Side-chain replacements in a minibinder against a hemerythrin-like protein

The target was a hemerythrin-like domain-containing protein from Sphingomonadaceae, possibly one domain of it: MNLHSDNLLHRLDEHQAKAFDIIKRGDVLLAVNAIPDQGLLSAARWELTRVLGAYQAFKHHELFDPIIRNGPPDKARLAEQMKAECIAIGEDYRGHVARCAGIDIVAHWDSYRPAVVKLLARIKAHMTRERWVAASLLITPVRAGALGELRGVVRA

The starting design was a 77-residue minibinder: NDEEAKKKVIEFVFKLVELAKELLKAKVSGANILLILATGPGEFWETLKEVYGFTDQKYMEKVYAILLAEFEELKKQ

Structure prediction before any mutation:
């Protein structure tokens, strides 16, 4: 892995860590057997909006778009698939935020809670998959003979 | 316990190589095979962290680089 690719994966990890941290805090609020403090919930929602925005800009412009333009066909197609997934999830999240501004969340808690739990789970699954897709796009393969060396380390 | 986790990682990688061979024989696209090889280790990695407390990301990436090289070699056949 060259210094540029290592830098990109490190920066991806930093973006994802911020998003995962906010989602974890949101999951804790949503897991309590009571309607949570609405100020805390709103603050988490807006914080996640900001973090996801910066994260999406980074990965589209610096990670996916260059590979789509100039990468090998299999990698370009995979990058296109991840970008499309990212766009779809982003649209759903923005739609969720817009709906939150227009409803009494406390009065509609029974429908709100399952919907946001599902949305956060989708975001977590996407980020987890994306991290290893990014590795597959950026990590320099090691010679295939190294697999045999790996077997030698695991002795029966 | 790190050594036990590393043994499981290595066993998993060999299973993934056999899966990649089967997918190539079935004419699955290279992009789809790459997606499988990305998500399989990712899911396995999360399991190792959650169940075994294994957090050696550099080791996982090293092993993953070997897996990717094996896949590129298989595509030439």
């Amino acid at each position: 892995m060259n210094l540029h690719s290592d830098n990109l994966l490190h920066r991806l990890d930093e973006h994802q860590a911020k998003a995962f941290d906010i989602i974890k805090r949101g999951d804790v609020l949503l897991a309590v057997n009571a309607i949570p403090d609405q100020g805390l919930l709103s603050a988490a929602r807006w914080e996640l909006t900001r973090v996801l925005g910066a994260y999406q800009a980074f990965k589209h412009h610096e990670l996916f778009d260059p590979i789509i333009r100039n990468g090998p066909p299999d990698k370009a197609r995979l990058a296109e698939q991840m970008k499309a997934e990212c766009i779809a999830i982003g649209e759903d999240y923005r739609g969720h935020v817009a709906r939150c501004a227009g409803i009494d969340i406390v009065a509609h808690w029974d429908s709100y809670r399952p919907a946001v739990v599902k949305l956060l789970a989708r975001i977590k699954a996407h980020m987890t998959r994306e991290r290893w897709v990014a590795a597959s796009l950026l990590i320099t393969p090691v010679r295939a003979g190294a697999l045999g060396e790996l077997r030698g380390v695991v002795r029966a | 316990n790190d050594e036990e986790a590393k043994k499981k990682v290595i066993e998993f990688v060999f299973k993934l190589v056999e899966l990649a061979k089967e997918l190539l024989k079935a004419k699955v696209s290279g992009a789809n095979i790459l997606l499988i090889l990305a998500t399989g280790p990712g899911e396995f990695w999360e399991t190792l962290k959650e169940v075994y407390g294994f957090t050696d990301q550099k080791y996982m990436e090293k092993v993953y680089a070997i897996l990717l090289a094996e896949f590129e070699e298989l595509k030439k056949q």

All structures and effects here were computed rather than measured, each effect resting on a prediction of how well the two chains meet.

The binder presented three helices. Helix 1 laid I10, F14 and V17 along the target's L147 to V154 stretch. Helix 2 reached from target D74 and L78 to R129 and W132. Helix 3 also met W132, then followed the target's loop around P141, where binder A65 formed a backbone hydrogen bond with V142. Each candidate was built from, and compared with, the best design so far, called the parent.

1. F14D had a strongly detrimental effect on predicted affinity. In helix 1, F14 had rested against target L147 and R151, whereas the candidate could not be placed reliably. Aspartate is short and charged, so it probably could neither cover the leucine nor reach the arginine's tip.

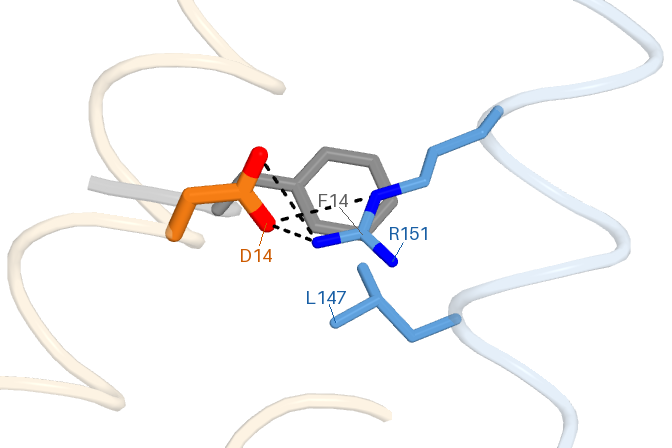
F14D beside target L147 and R151, with the old side chain gray, the new one orange and target residues blue. These views use one predicted model apiece and draw its polar contacts as dashes; a bond that most other predictions lack is treated as absent in the text.

2. With A69G, the binder was predicted to associate far more readily than the parent. In helix 3, A69 had pressed against target P141 and V142. Glycine only grazed them, while binder E72 gained contact with P141. Removing the methyl group may have let the helix settle better against the loop. This candidate became the parent.

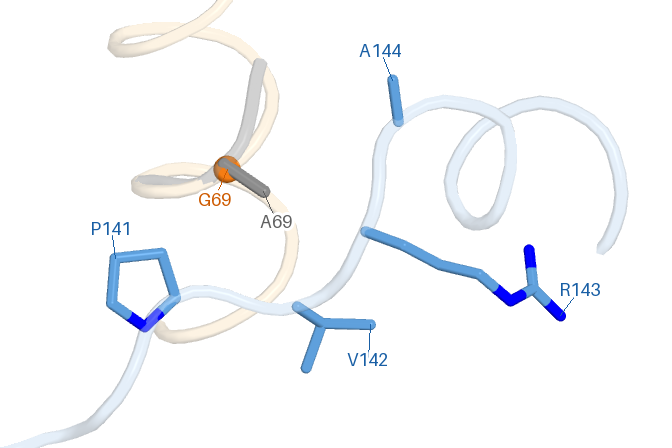
A69G near target P141, V142, R143 and A144.

3. V17I, I66M and L68K together sent predicted binding far down. V17 in helix 1 had only brushed target L147. In helix 3, I66 had nestled among target V142, A146, L147 and L150, and L68 against S136, I139 and P141. No dependable binding arrangement emerged. Lysine's charge beside a largely nonpolar patch was a plausible cause, but was not tested alone.

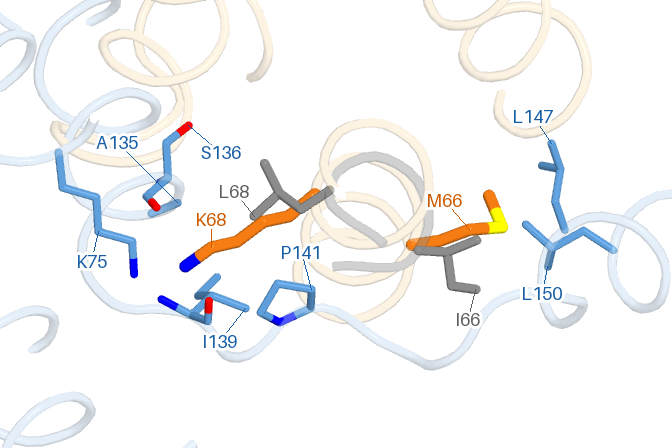
I66M and L68K, overlaid on the parent's pose, near target S136, I139, P141, L147 and L150.

4. E46K, L68F and E70L rendered the modelled binder much less sticky toward the target. E46 in helix 2 had skimmed target T128, and E70 in helix 3 had lain against L147. The candidate's placement was uncertain. Phenylalanine might have crowded the space L68 filled beside target I139 and P141, though the loss of two negative charges could also have mattered.

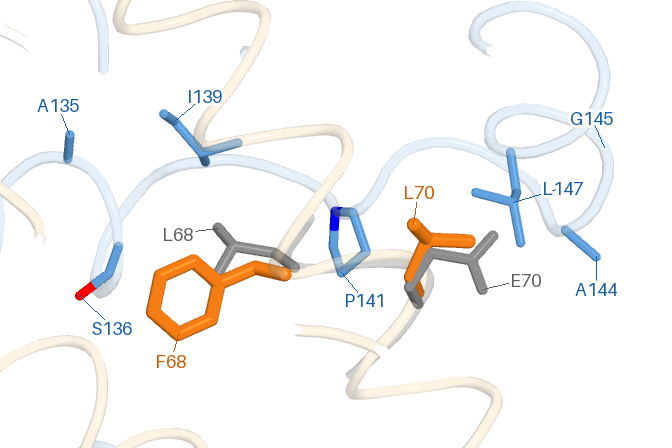
L68F and E70L near target S136, I139, P141 and L147.

5. S29D, E61W and I66M seemed, in the prediction, to diminish affinity greatly. Loop residue S29 had been at the edge of target R77. E61 in helix 3 had formed a salt bridge with target R131 and leaned on W132 and I139. No reliable complex was found. Tryptophan could have been too bulky there, but I66M, shared with candidate 3, was also a suspect.

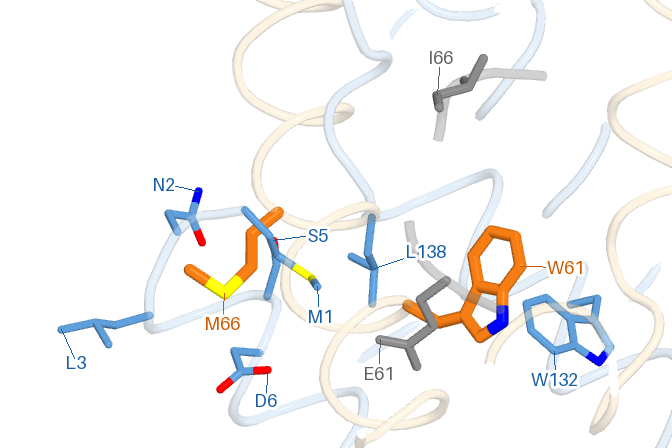
E61W and I66M, overlaid on the parent's pose, with target M1, L3, W132 and L138.

6. The computed effect of E3K on affinity was severely detrimental. E3, early in helix 1, had no steady contact with the target, and lysine came only lightly against target V154 and A156. These contacts did not explain the loss.

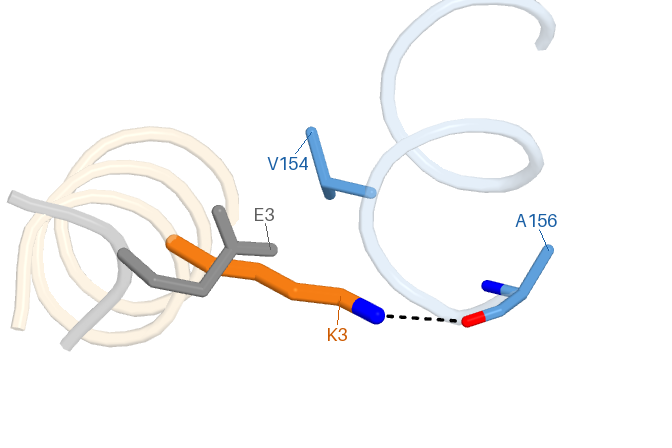
E3K near target V154 and A156.

7. The F14E candidate was expected to associate about as readily as the parent. Glutamate kept the contacts with target L147 and R151 and added a salt bridge to R151. Nearby, binder I10 gained target R151, Y59 gained L150, and E70 moved from L147 to A144. One methylene longer than aspartate, glutamate apparently had the reach to compensate for the lost ring. The parent kept F14.

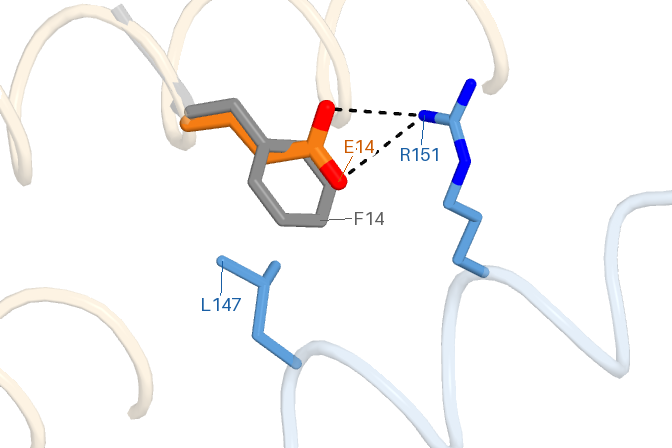
F14E beside target L147 and R151.

8. P41A, E61Q and I66V together put predicted binding far above the parent's. In helix 2, alanine sat against target W132, which proline had only grazed. Q61 exchanged the salt bridge to target R131 for a hydrogen bond and stayed against W132 and I139. The smaller V66 kept all of isoleucine's partners, and binder Q57 gained a hydrogen bond to target D13. A snugger fit around W132 was plausible, but no replacement could be credited alone. All three were carried into the new parent.

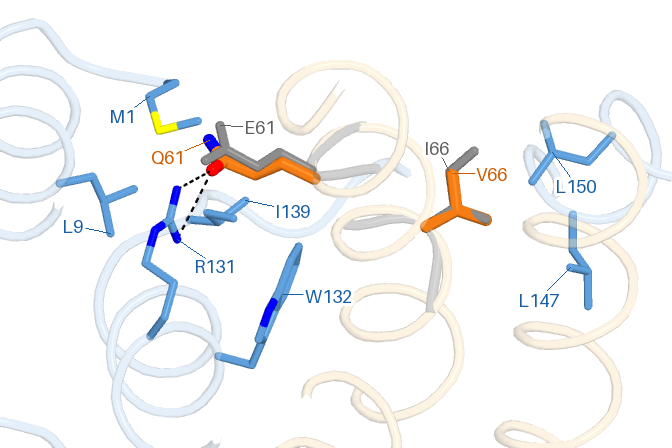
I66V and E61Q near target R131, W132, I139, L147 and L150.

9. L35R, E70R and K75Y left the binder far less sticky in the model. In helix 2, position 35 traded contacts with target L78 and R129 for a salt bridge to E85. R70 scarcely reached target L147, and Y75 lay against D74 without lysine's salt bridge. The binder shifted, and its F14 and V17 lost their contacts. The new charge pair apparently could not offset the lost packing.

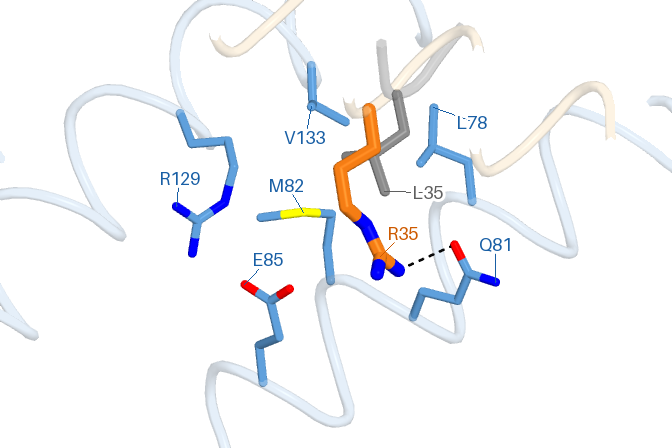
L35R among target L78, Q81, M82, E85 and R129.

10. M60V appeared to leave predicted affinity intact. In helix 3, valine met target W132 as methionine had, while binder Q57 switched its hydrogen bond from target D13 to R131. A smaller nonpolar side chain seemed sufficient here, but the parent retained M60.

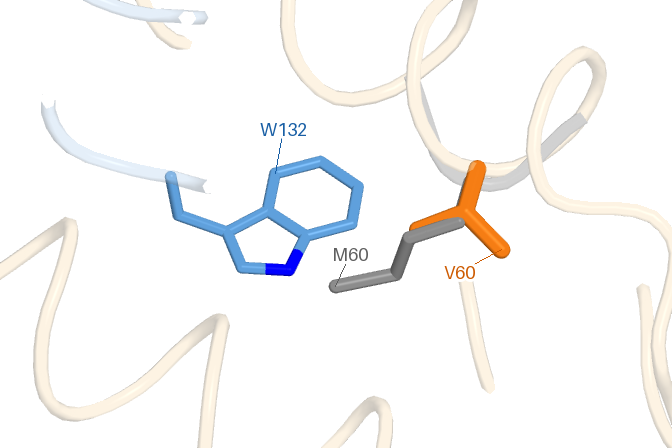
M60V beside target W132.

11. For F14M, E70D and E73R together, little effect on affinity was expected. M14 only brushed target L147 and R151, D70 moved from L147 to A144, and R73 stayed against A144. Binder V17 lost target L147, but I10 gained R151, and K62 and V63 gained L150. These gains may have balanced the losses. The parent stood.

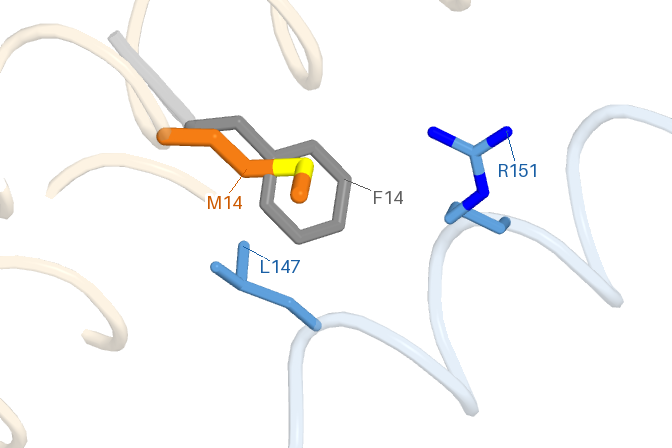
F14M beside target L147 and R151.

12. With N32S, the binder was modelled as associating about as readily as the parent. In helix 2, N32 had hydrogen-bonded to target Q81, which the shorter serine hardly reached. That bond probably contributed little, as is common where water can substitute. N32 was retained.

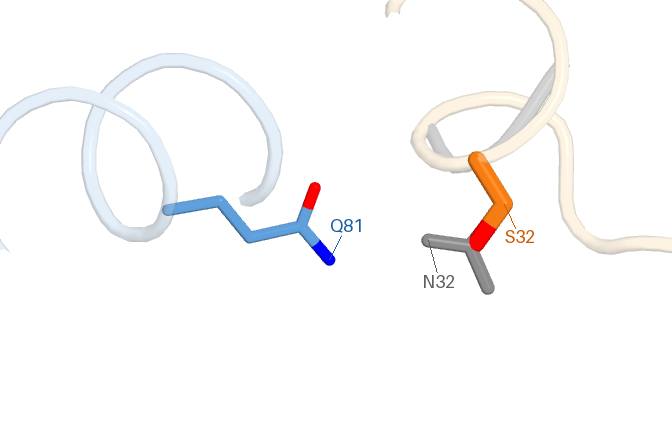
N32S beside target Q81.

13. A38E brought predicted binding sharply down. In helix 2, A38 had fitted against target W132 and V133, and with glutamate no trustworthy arrangement was found. A longer, charged side chain probably lacked room there and would have paid a penalty for shedding water.

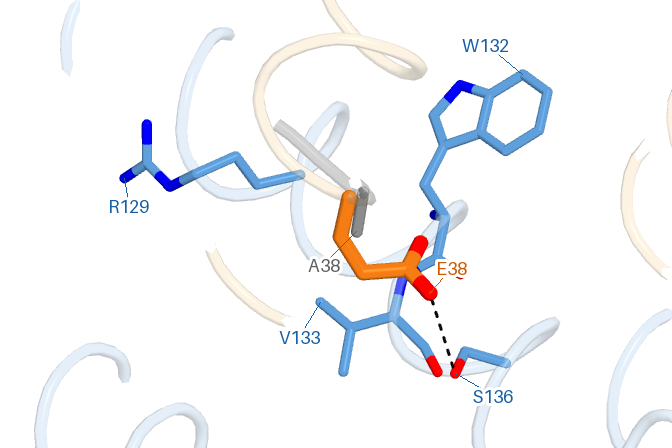
A38E near target R129, W132, V133 and S136.

14. G30R, A31Y and A38E made the computed binder much less sticky. In helix 2, G30 had skimmed target D74, and A31 had tucked against D74, R77 and L78. Placement was again unreliable. Because A38E had been enough for such a loss, this candidate revealed little about the other two enlargements.

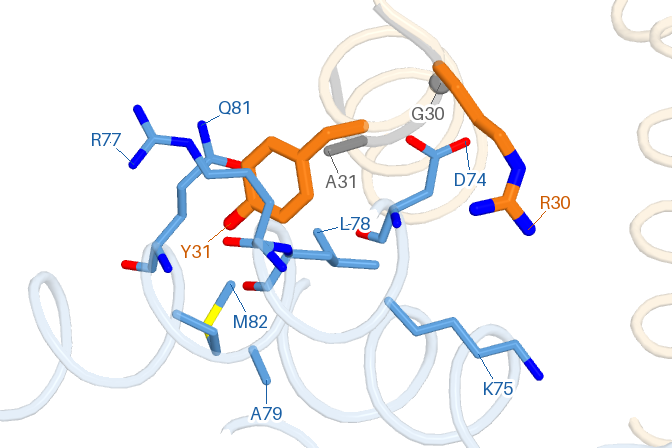
A31Y and G30R, overlaid on the parent's pose, near target D74, R77, L78 and Q81.

15. L34G, G42R and Q57M were predicted to diminish affinity greatly. In helix 2, G34 gave up most of leucine's contact with target L78, while R42 lay against T128 and R129, where glycine had grazed T128 and W132. M57 in helix 3 kept target W132 but could not hydrogen-bond to D13, although binder T39 gained a bond to R129. Lost packing, a destabilized helix or repulsion between arginines could each have contributed.

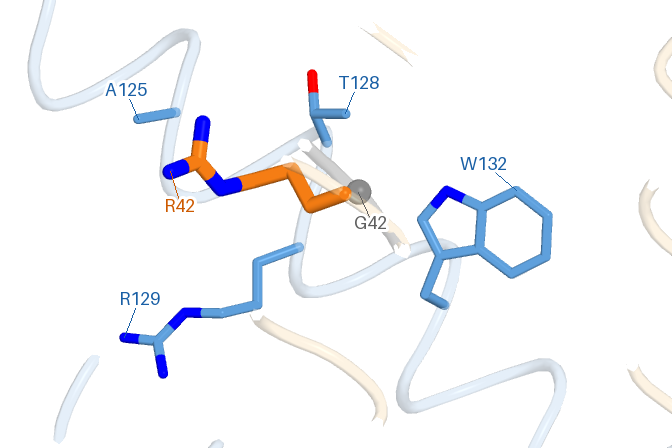
G42R near target A125, T128, R129 and W132.

16. E11K, Q61L and Y64F had a detrimental effect on predicted affinity, though a more moderate one. K11 in helix 1 met target V154 more fully than glutamate had. L61 kept target W132 but lost I139 and the hydrogen bond to R131. F64 stayed against target W132, A135 and S136, without tyrosine's hydrogen bond to S136. Binder Q57's bond to D13 also vanished. The polar groups may have mattered collectively.

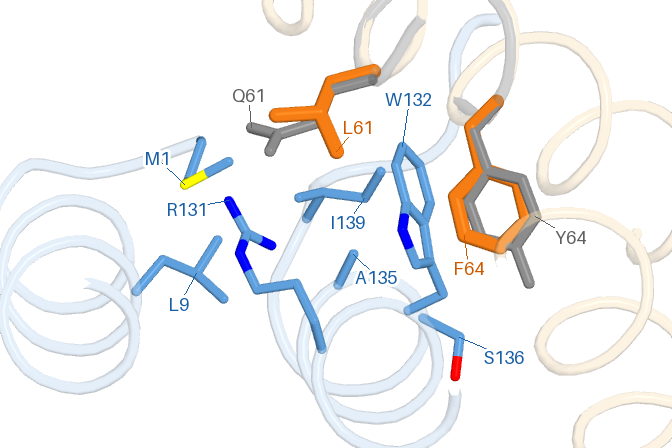
Y64F and Q61L near target R131, W132, A135, S136 and I139.

The best design overall was candidate 8, carrying P41A, E61Q, I66V and A69G: NDEEAKKKVIEFVFKLVELAKELLKAKVSGANILLILATGAGEFWETLKEVYGFTDQKYMQKVYAVLLGEFEELKKQ

Its interface was modelled with confidence, and its predicted binding was far better than the starting design's.

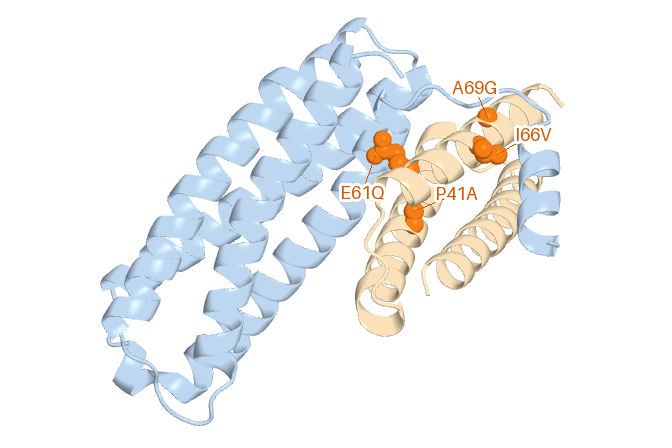
The final complex, with the target pale blue, the binder pale orange and side chains that differ from the start as orange spheres.

The predictions favored a close, largely nonpolar fit around target W132, supplied by binder A38, A41, W45, M60 and Y64, with alanine strongly preferred over glutamate at 38. Along the target's P141 loop they favored glycine at 69, with L68 and V66 covering the neighboring nonpolar surface. Binder L34 and L35 covered target L78. Designs retaining these leucines, and the hydrogen-bonding Q57, Q61 and Y64, fared better, although that evidence came only from combined replacements.

Against target L147 and R151, position 14 appeared to need length, since phenylalanine, glutamate and, in combination, methionine all served. Positions 32 and 60 tolerated smaller side chains. The predictions argued against aspartate at 14, glutamate at 38 and, for unclear reasons, lysine at 3. More tentatively, they discouraged bulk or charge at 68, methionine at 66, and giving up nonpolar packing for a salt bridge.